# A nanobody against Grimontia mycothiol acetyltransferase

The target is mycothiol acetyltransferase from Grimontia, possibly a single domain of it: MNVLVRNASLQDVSNIAQIHVDAWIQTYEGLIPEDYIKAQTLEKREALWRKIISKNLAHVLVAEQNHSLIGFASFGQDVDSPTPNSYELTSIYLLPQATGRGVGKALYSECEKRLQHLQAESVSLWVLDTNHRAINFYNKLGFEATGKSNKERSGNITLNDLEMVKRLDIS

The starting nanobody, numbered sequentially rather than by an antibody scheme, is: QVQLQESGGGLVQPGGSLRLSCAASGSVSRHDDMGWYRQAPGKQREPVAISDAFGDPTYAEPVKGRFTISRDNAQNKVYLQMNSLKPEDTAVYYCWLENPYTGRSSWGQGTQVTVSS

Computed backbone of the complex, before any changes:
């Protein structure tokens, strides 16, 4: 495995946005209504990531192989949490062809190193309850369900996100 | 689930002011965009003012310079200060939030604003 994980820059915005669109289609086809998936356009993703990166609003890492981006992750401090030093993993996505090769683990491992350096005591995330592949991936990384969930209606179906948390050692 | 409750609507004369308030409860995310939409009779719901997840405000052109959005993240509230009101501002005003990473949204039940002389 010859994957480089590094900080994102503005030059990465278009590639990050494209990975976000493509990974969302692969991940949520059959789980979320197609019109909701399509409403998350490349233009929306570019605007989001350009703002985040240009204003340094979250930590964004990219995974690079053979001079091409194959994945990205983002995390930030959860300033509204009553628990101090709580962080949230807001995104972790890979191109379809990069899955199953340890790239997700490598990307998360670098995120965790950064979180430990930032003195994070925990990192949380939200995952669609029917996304069993992602839940299994997070379990293997040491995340555990907290029992908290969030339901919302999306057209004629109900979507339910589960909270998962990992406690981190402080060095 | 997020619940949104608006207040502060009412009847006002042209040139007057109103302040709308919205309290969000439940599973509110710090990443949510929050703001206000409105719907006049016989028209489609349209955005009025949005405070994005990062604190940057955006306003519809007809309200720029007259309306000010503000946000209290500690109390999960969003406010709309509406000055120099015009009859064209008459509408039901809806509080709204949306997670920009997922596109999932919630709506309040609306509060009526009527500007009439």

All structures and outcomes here are computed predictions about the binding interface, not measurements.

## CDR3 and its surroundings

Would Y101A with S105D make a stronger or a weaker candidate for binding the target? Far weaker, by prediction. In the starting design, CDR3's Tyr101 packs against target Leu48, Trp49, Ile52 and Thr90, while Ser105 only grazes target Glu152. The variant has no reliable pose. Losing the ring is a plausible cause, though placing aspartate near a glutamate could also contribute.

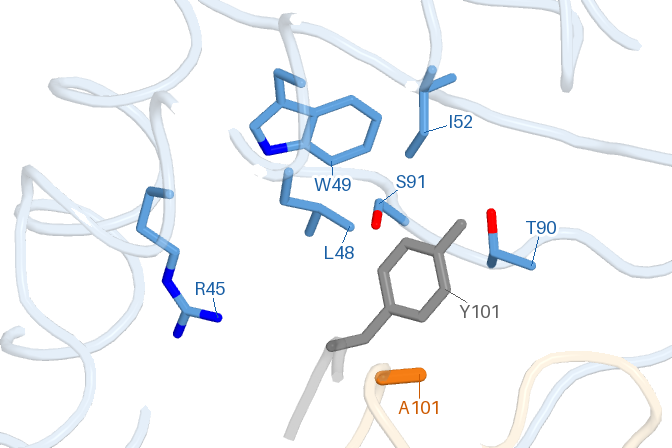
Y101A, laid onto the earlier pose near target Leu48, Trp49, Ile52 and Thr90, with the old side chain gray, the new one orange and target residues blue. Only one of the repeated predictions is pictured each time, with dashes for its possible hydrogen bonds; the description keeps to bonds found in a majority of the models.

How should D32Y with T102S rank against the current lead, still the starting design? About level, in the model. CDR1's Asp32 has no steady partner, and tyrosine only skims target Asn150. Threonine and serine at CDR3 position 102 both just brush target Trp24. Neither substitution builds a substantial contact, and neither is kept.

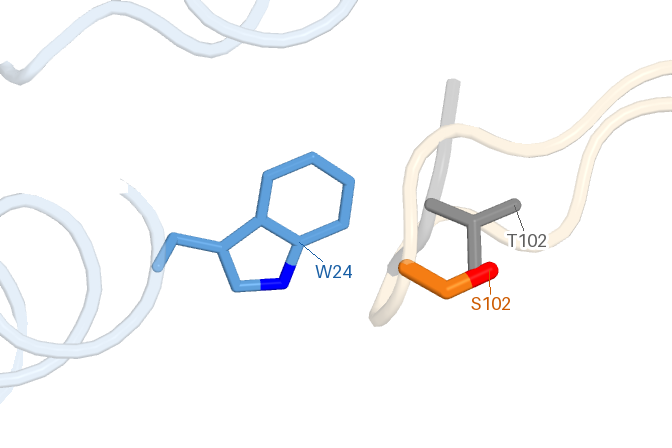
T102S beside target Trp24.

Would G103V hurt how this binder sticks to the target? No, little effect is predicted. Valine packs on target Gln40, which glycine hardly reaches, and its backbone hydrogen-bonds to target Tyr36. There seems to be room for a side chain here but little reward, so glycine stays.

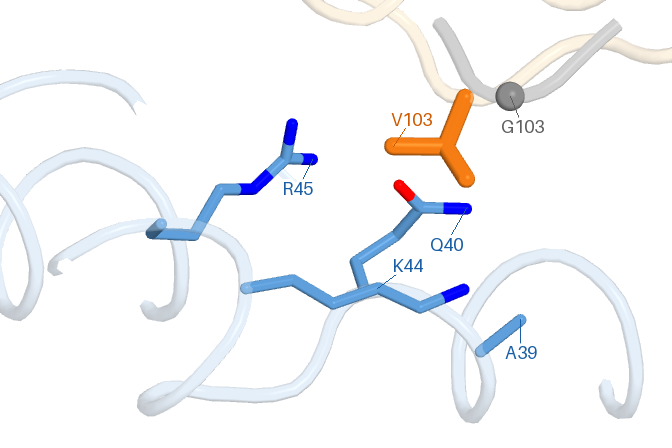
G103V near target Ala39, Gln40, Lys44 and Arg45.

## The charged and hydrophobic patches

Is R30K with F54W a stronger or a weaker candidate? Stronger, the prediction suggests. In CDR1, lysine keeps arginine's salt bridge to target Asp78 but gives up its contacts with Gln77, Asp80 and Glu88. In CDR2, tryptophan packs on target Lys51, Ile52 and Leu57, as phenylalanine does. Its larger ring may cover that patch better, but the contacts do not clearly explain the gain or say which substitution earns it. Both enter the current lead.

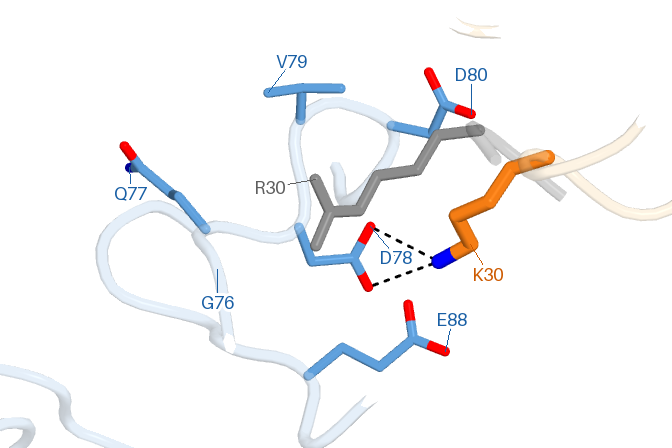
R30K near target Gln77, Asp78, Asp80 and Glu88.

Where should D52E with G103K rank against the current lead? Far below it, as computed. The lead's Asp52, in CDR2, forms a salt bridge with target Lys51, and its Gly103 backbone bonds to target Tyr36. No convincing pose emerges for the variant. The longer glutamate may fit poorly, or the new lysine may be repelled by target Lys44 and Arg45.

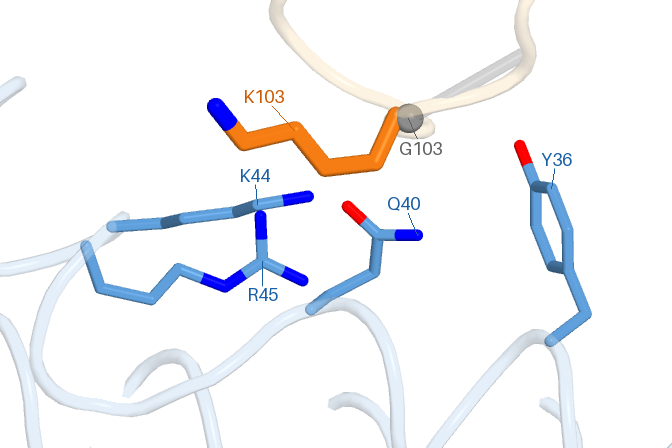
G103K, laid onto the earlier pose near target Tyr36, Gln40, Lys44 and Arg45.

Would W54V with P100V hurt binding? Yes, it is predicted to hurt badly. The lead's Trp54 covers target Lys51, Ile52 and Leu57, and CDR3's Pro100 rests on target Leu48. With both valines, the model cannot place the binder confidently. Valine may be too small to replace the broad ring, although removing proline could also alter the loop.

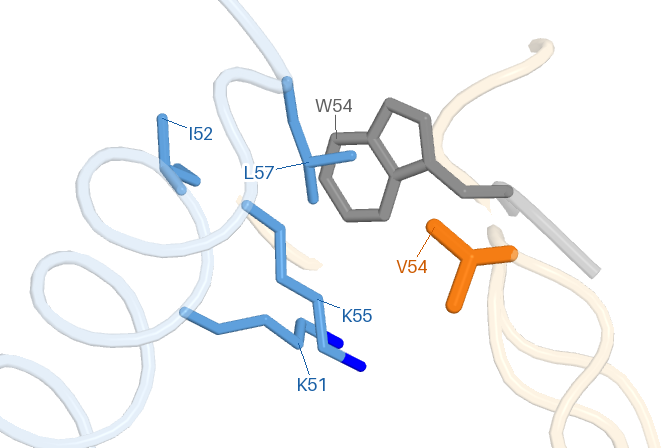
W54V near target Lys51, Ile52, Lys55 and Leu57.

Would S27G with Y101F be a stronger or a weaker candidate? Weaker, according to the model. CDR1's Ser27 packs on and hydrogen-bonds to target Asn150, whereas glycine offers only a backbone bond. Phe101 keeps tyrosine's packing partners but loses the backbone bond to target Arg45. Either missing hydroxyl could matter, and the lead keeps both original residues.

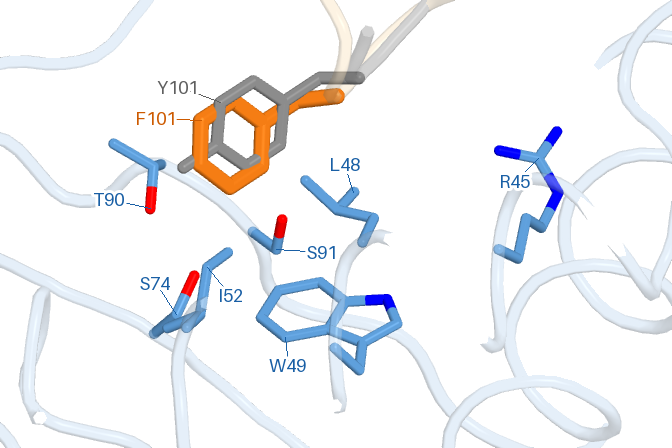
Y101F among target Arg45, Leu48, Trp49, Ile52 and Thr90.

How should H31K rank against the current lead? Above it, by prediction. CDR1's His31 hydrogen-bonds to target Glu88, and lysine turns that contact into a salt bridge. Nearby, the binder's Ser29 and the backbone of Lys30 gain bonds to target Asp80, although Lys30 loses its bridge to Asp78. A full positive charge appears to suit this acidic patch better than a mostly neutral histidine. H31K is carried forward.

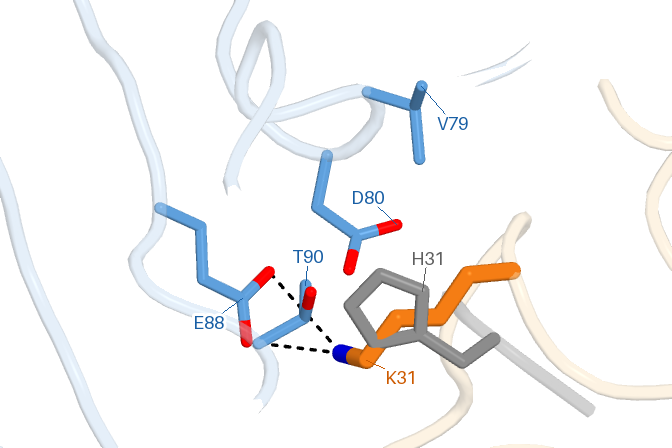
H31K near target Val79, Asp80, Glu88 and Thr90.

## Along CDR3 and the edge of CDR1

Would S105H hurt how the binder sticks? No, the model sees no real effect. CDR3's Ser105 has no consistent contact in the current lead. Histidine packs on target Tyr36 and makes backbone hydrogen bonds to Tyr36 and Glu152. These new contacts bring no evident benefit, so serine remains.

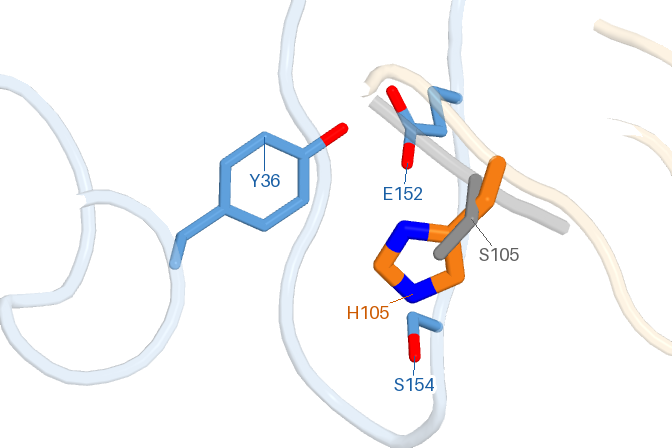
S105H near target Tyr36, Glu152 and Ser154.

Is P100I with T102L a stronger or a weaker candidate? It is predicted to be stronger. In the lead, Pro100 only grazes target Arg45 and Leu48, and Thr102 only grazes target Trp24. Isoleucine packs on Leu48, and leucine reaches target Trp126. The binder's Ser106 also gains a hydrogen bond to target Glu152, while its Asp56 loses a salt bridge to target Lys55. Better hydrophobic packing is a likely explanation, though the two substitutions cannot be credited separately. Both join the current lead.

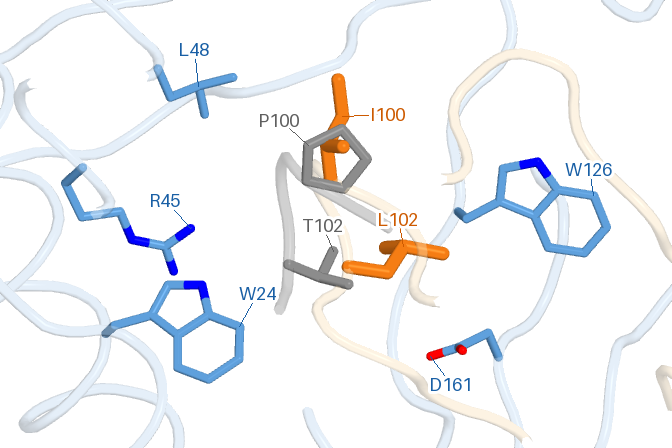
P100I and T102L near target Trp24, Arg45, Leu48 and Trp126.

Where should S27H rank against the current lead? Roughly level, as modelled. Histidine trades serine's hydrogen bond to target Asn150 for packing on the same residue. The two contacts seem interchangeable here, and Ser27 stays.

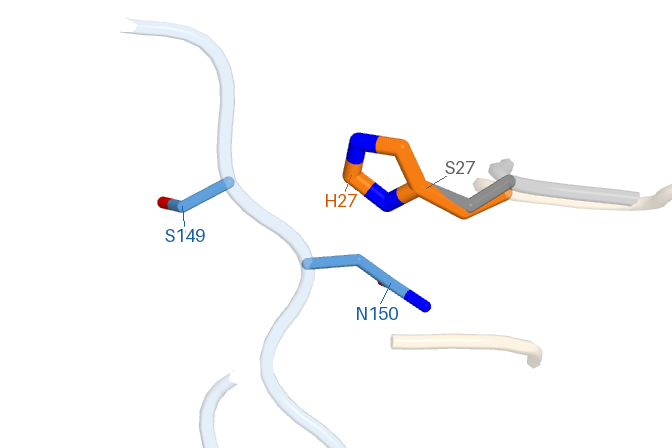
S27H beside target Ser149 and Asn150.

Would G103A with R104L hurt binding? Yes, a large loss is predicted. Alanine adds packing on target Trp24 and Gln40. Leucine keeps arginine's packing on target Leu159 but cannot form its salt bridge to Asp161, and the binder's Leu102 loses contact with target Trp126. Since valine is tolerated at 103 in an earlier design, the missing charge at 104 is the likelier cause.

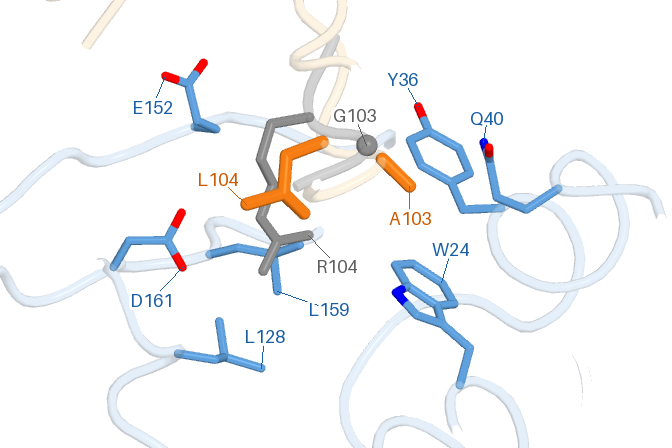
G103A and R104L near target Trp24, Gln40, Leu159 and Asp161.

## Around target Trp49, Ile52 and Thr90

Would Y101H with G103F be a stronger or a weaker candidate? Much weaker, the prediction says. Histidine keeps tyrosine's contact with target Thr90 but loses Trp49 and Ile52. Phe103 packs on target His20, Trp24, Gln40 and Lys44, far more than glycine does. The smaller, more polar ring at 101 probably fills its site poorly, though bulk at 103 could also shift the loop.

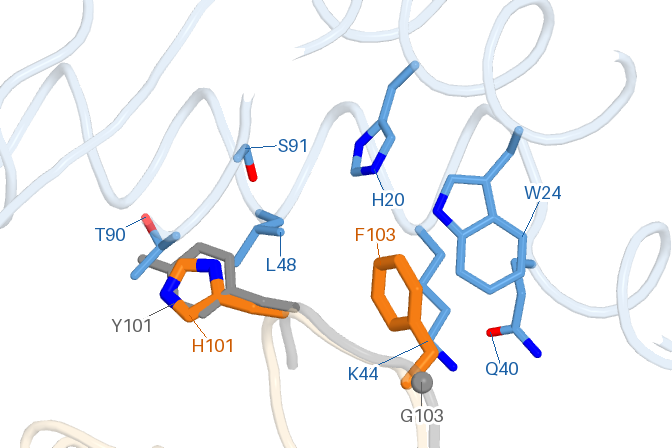
Y101H and G103F near target His20, Trp24, Gln40, Lys44 and Thr90.

How should D52W with Y101P rank against the current lead? Far below it, in the model, with no dependable pose. Tryptophan cannot reproduce Asp52's salt bridge to target Lys51. Proline removes the ring that packs on target Trp49, Ile52 and Thr90, and it constrains the backbone. Either change might be enough to disrupt the fit.

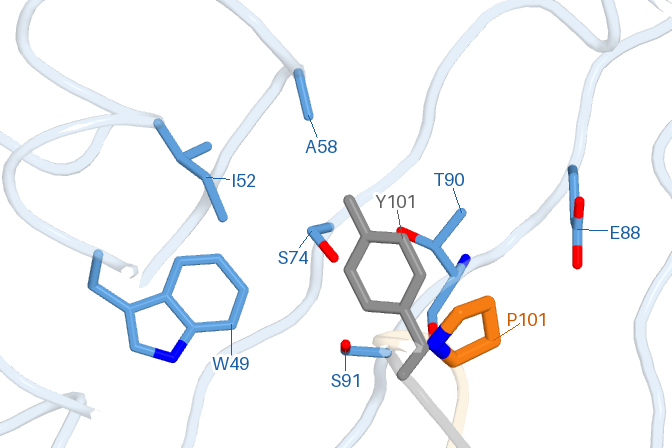
Y101P near target Trp49, Ile52 and Thr90.

Would Y101N with L102Y hurt how the binder sticks? Yes, it is expected to hurt greatly, and no trustworthy pose is found. Small, polar asparagine is an unlikely substitute for tyrosine against target Trp49 and Ile52. Tyrosine may also be too bulky where Leu102 meets target Trp126. Neither substitution is kept.

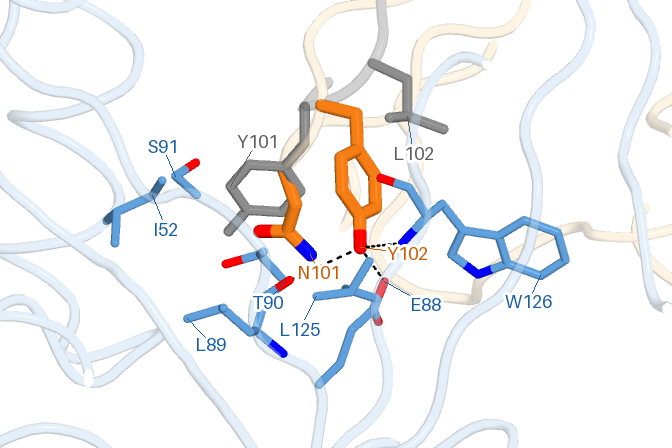
Y101N and L102Y near target Ile52, Thr90 and Trp126.

## The whole interface

The best design carries R30K, H31K, F54W, P100I and T102L. Its interface is confidently modelled, and it is predicted to bind far better than the starting nanobody.

Its sequence is: QVQLQESGGGLVQPGGSLRLSCAASGSVSKKDDMGWYRQAPGKQREPVAISDAWGDPTYAEPVKGRFTISRDNAQNKVYLQMNSLKPEDTAVYYCWLENIYLGRSSWGQGTQVTVSS

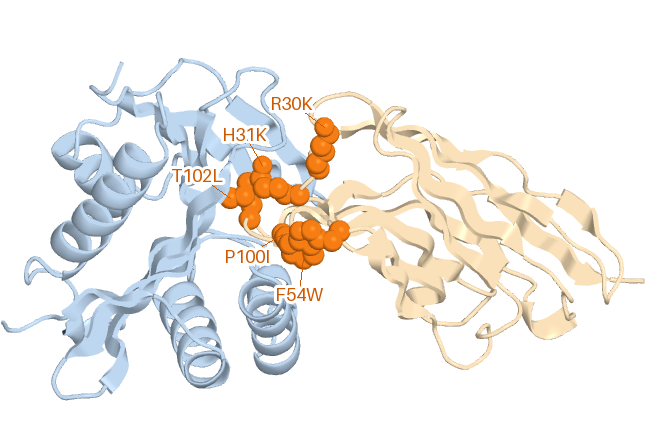
The final complex, with the target pale blue, the binder pale orange and side chains that differ from the start shown as orange spheres.

The predictions favor a hydrophobic center on the binder: Tyr101 against target Trp49, Ile52 and Thr90, flanked by aliphatic Ile100 on target Leu48 and Leu102 on target Trp126. Beside it, a large aromatic at binder position 54 covers target Leu48, Lys51, Ile52 and Leu57.

Around that center, they favor complementary charges. The binder's Lys31 pairs with target Asp80 and Glu88, the best-supported gain because it is tested alone, while its Lys30 packs on target Val79. The binder's Arg104 pairs with target Asp161, its Asp52 and Asp56 with target Lys51, and its Glu98 with target Lys44.

The predictions argue against replacing Tyr101, shrinking Trp54, changing Asp52 or removing the charge at 104, although each warning rests on paired substitutions. Lysine and phenylalanine at 103 also appear only in poorly ranked pairs. Valine at 103 and histidine at 27 or 105 seem tolerated, but their new contacts bring no predicted gain.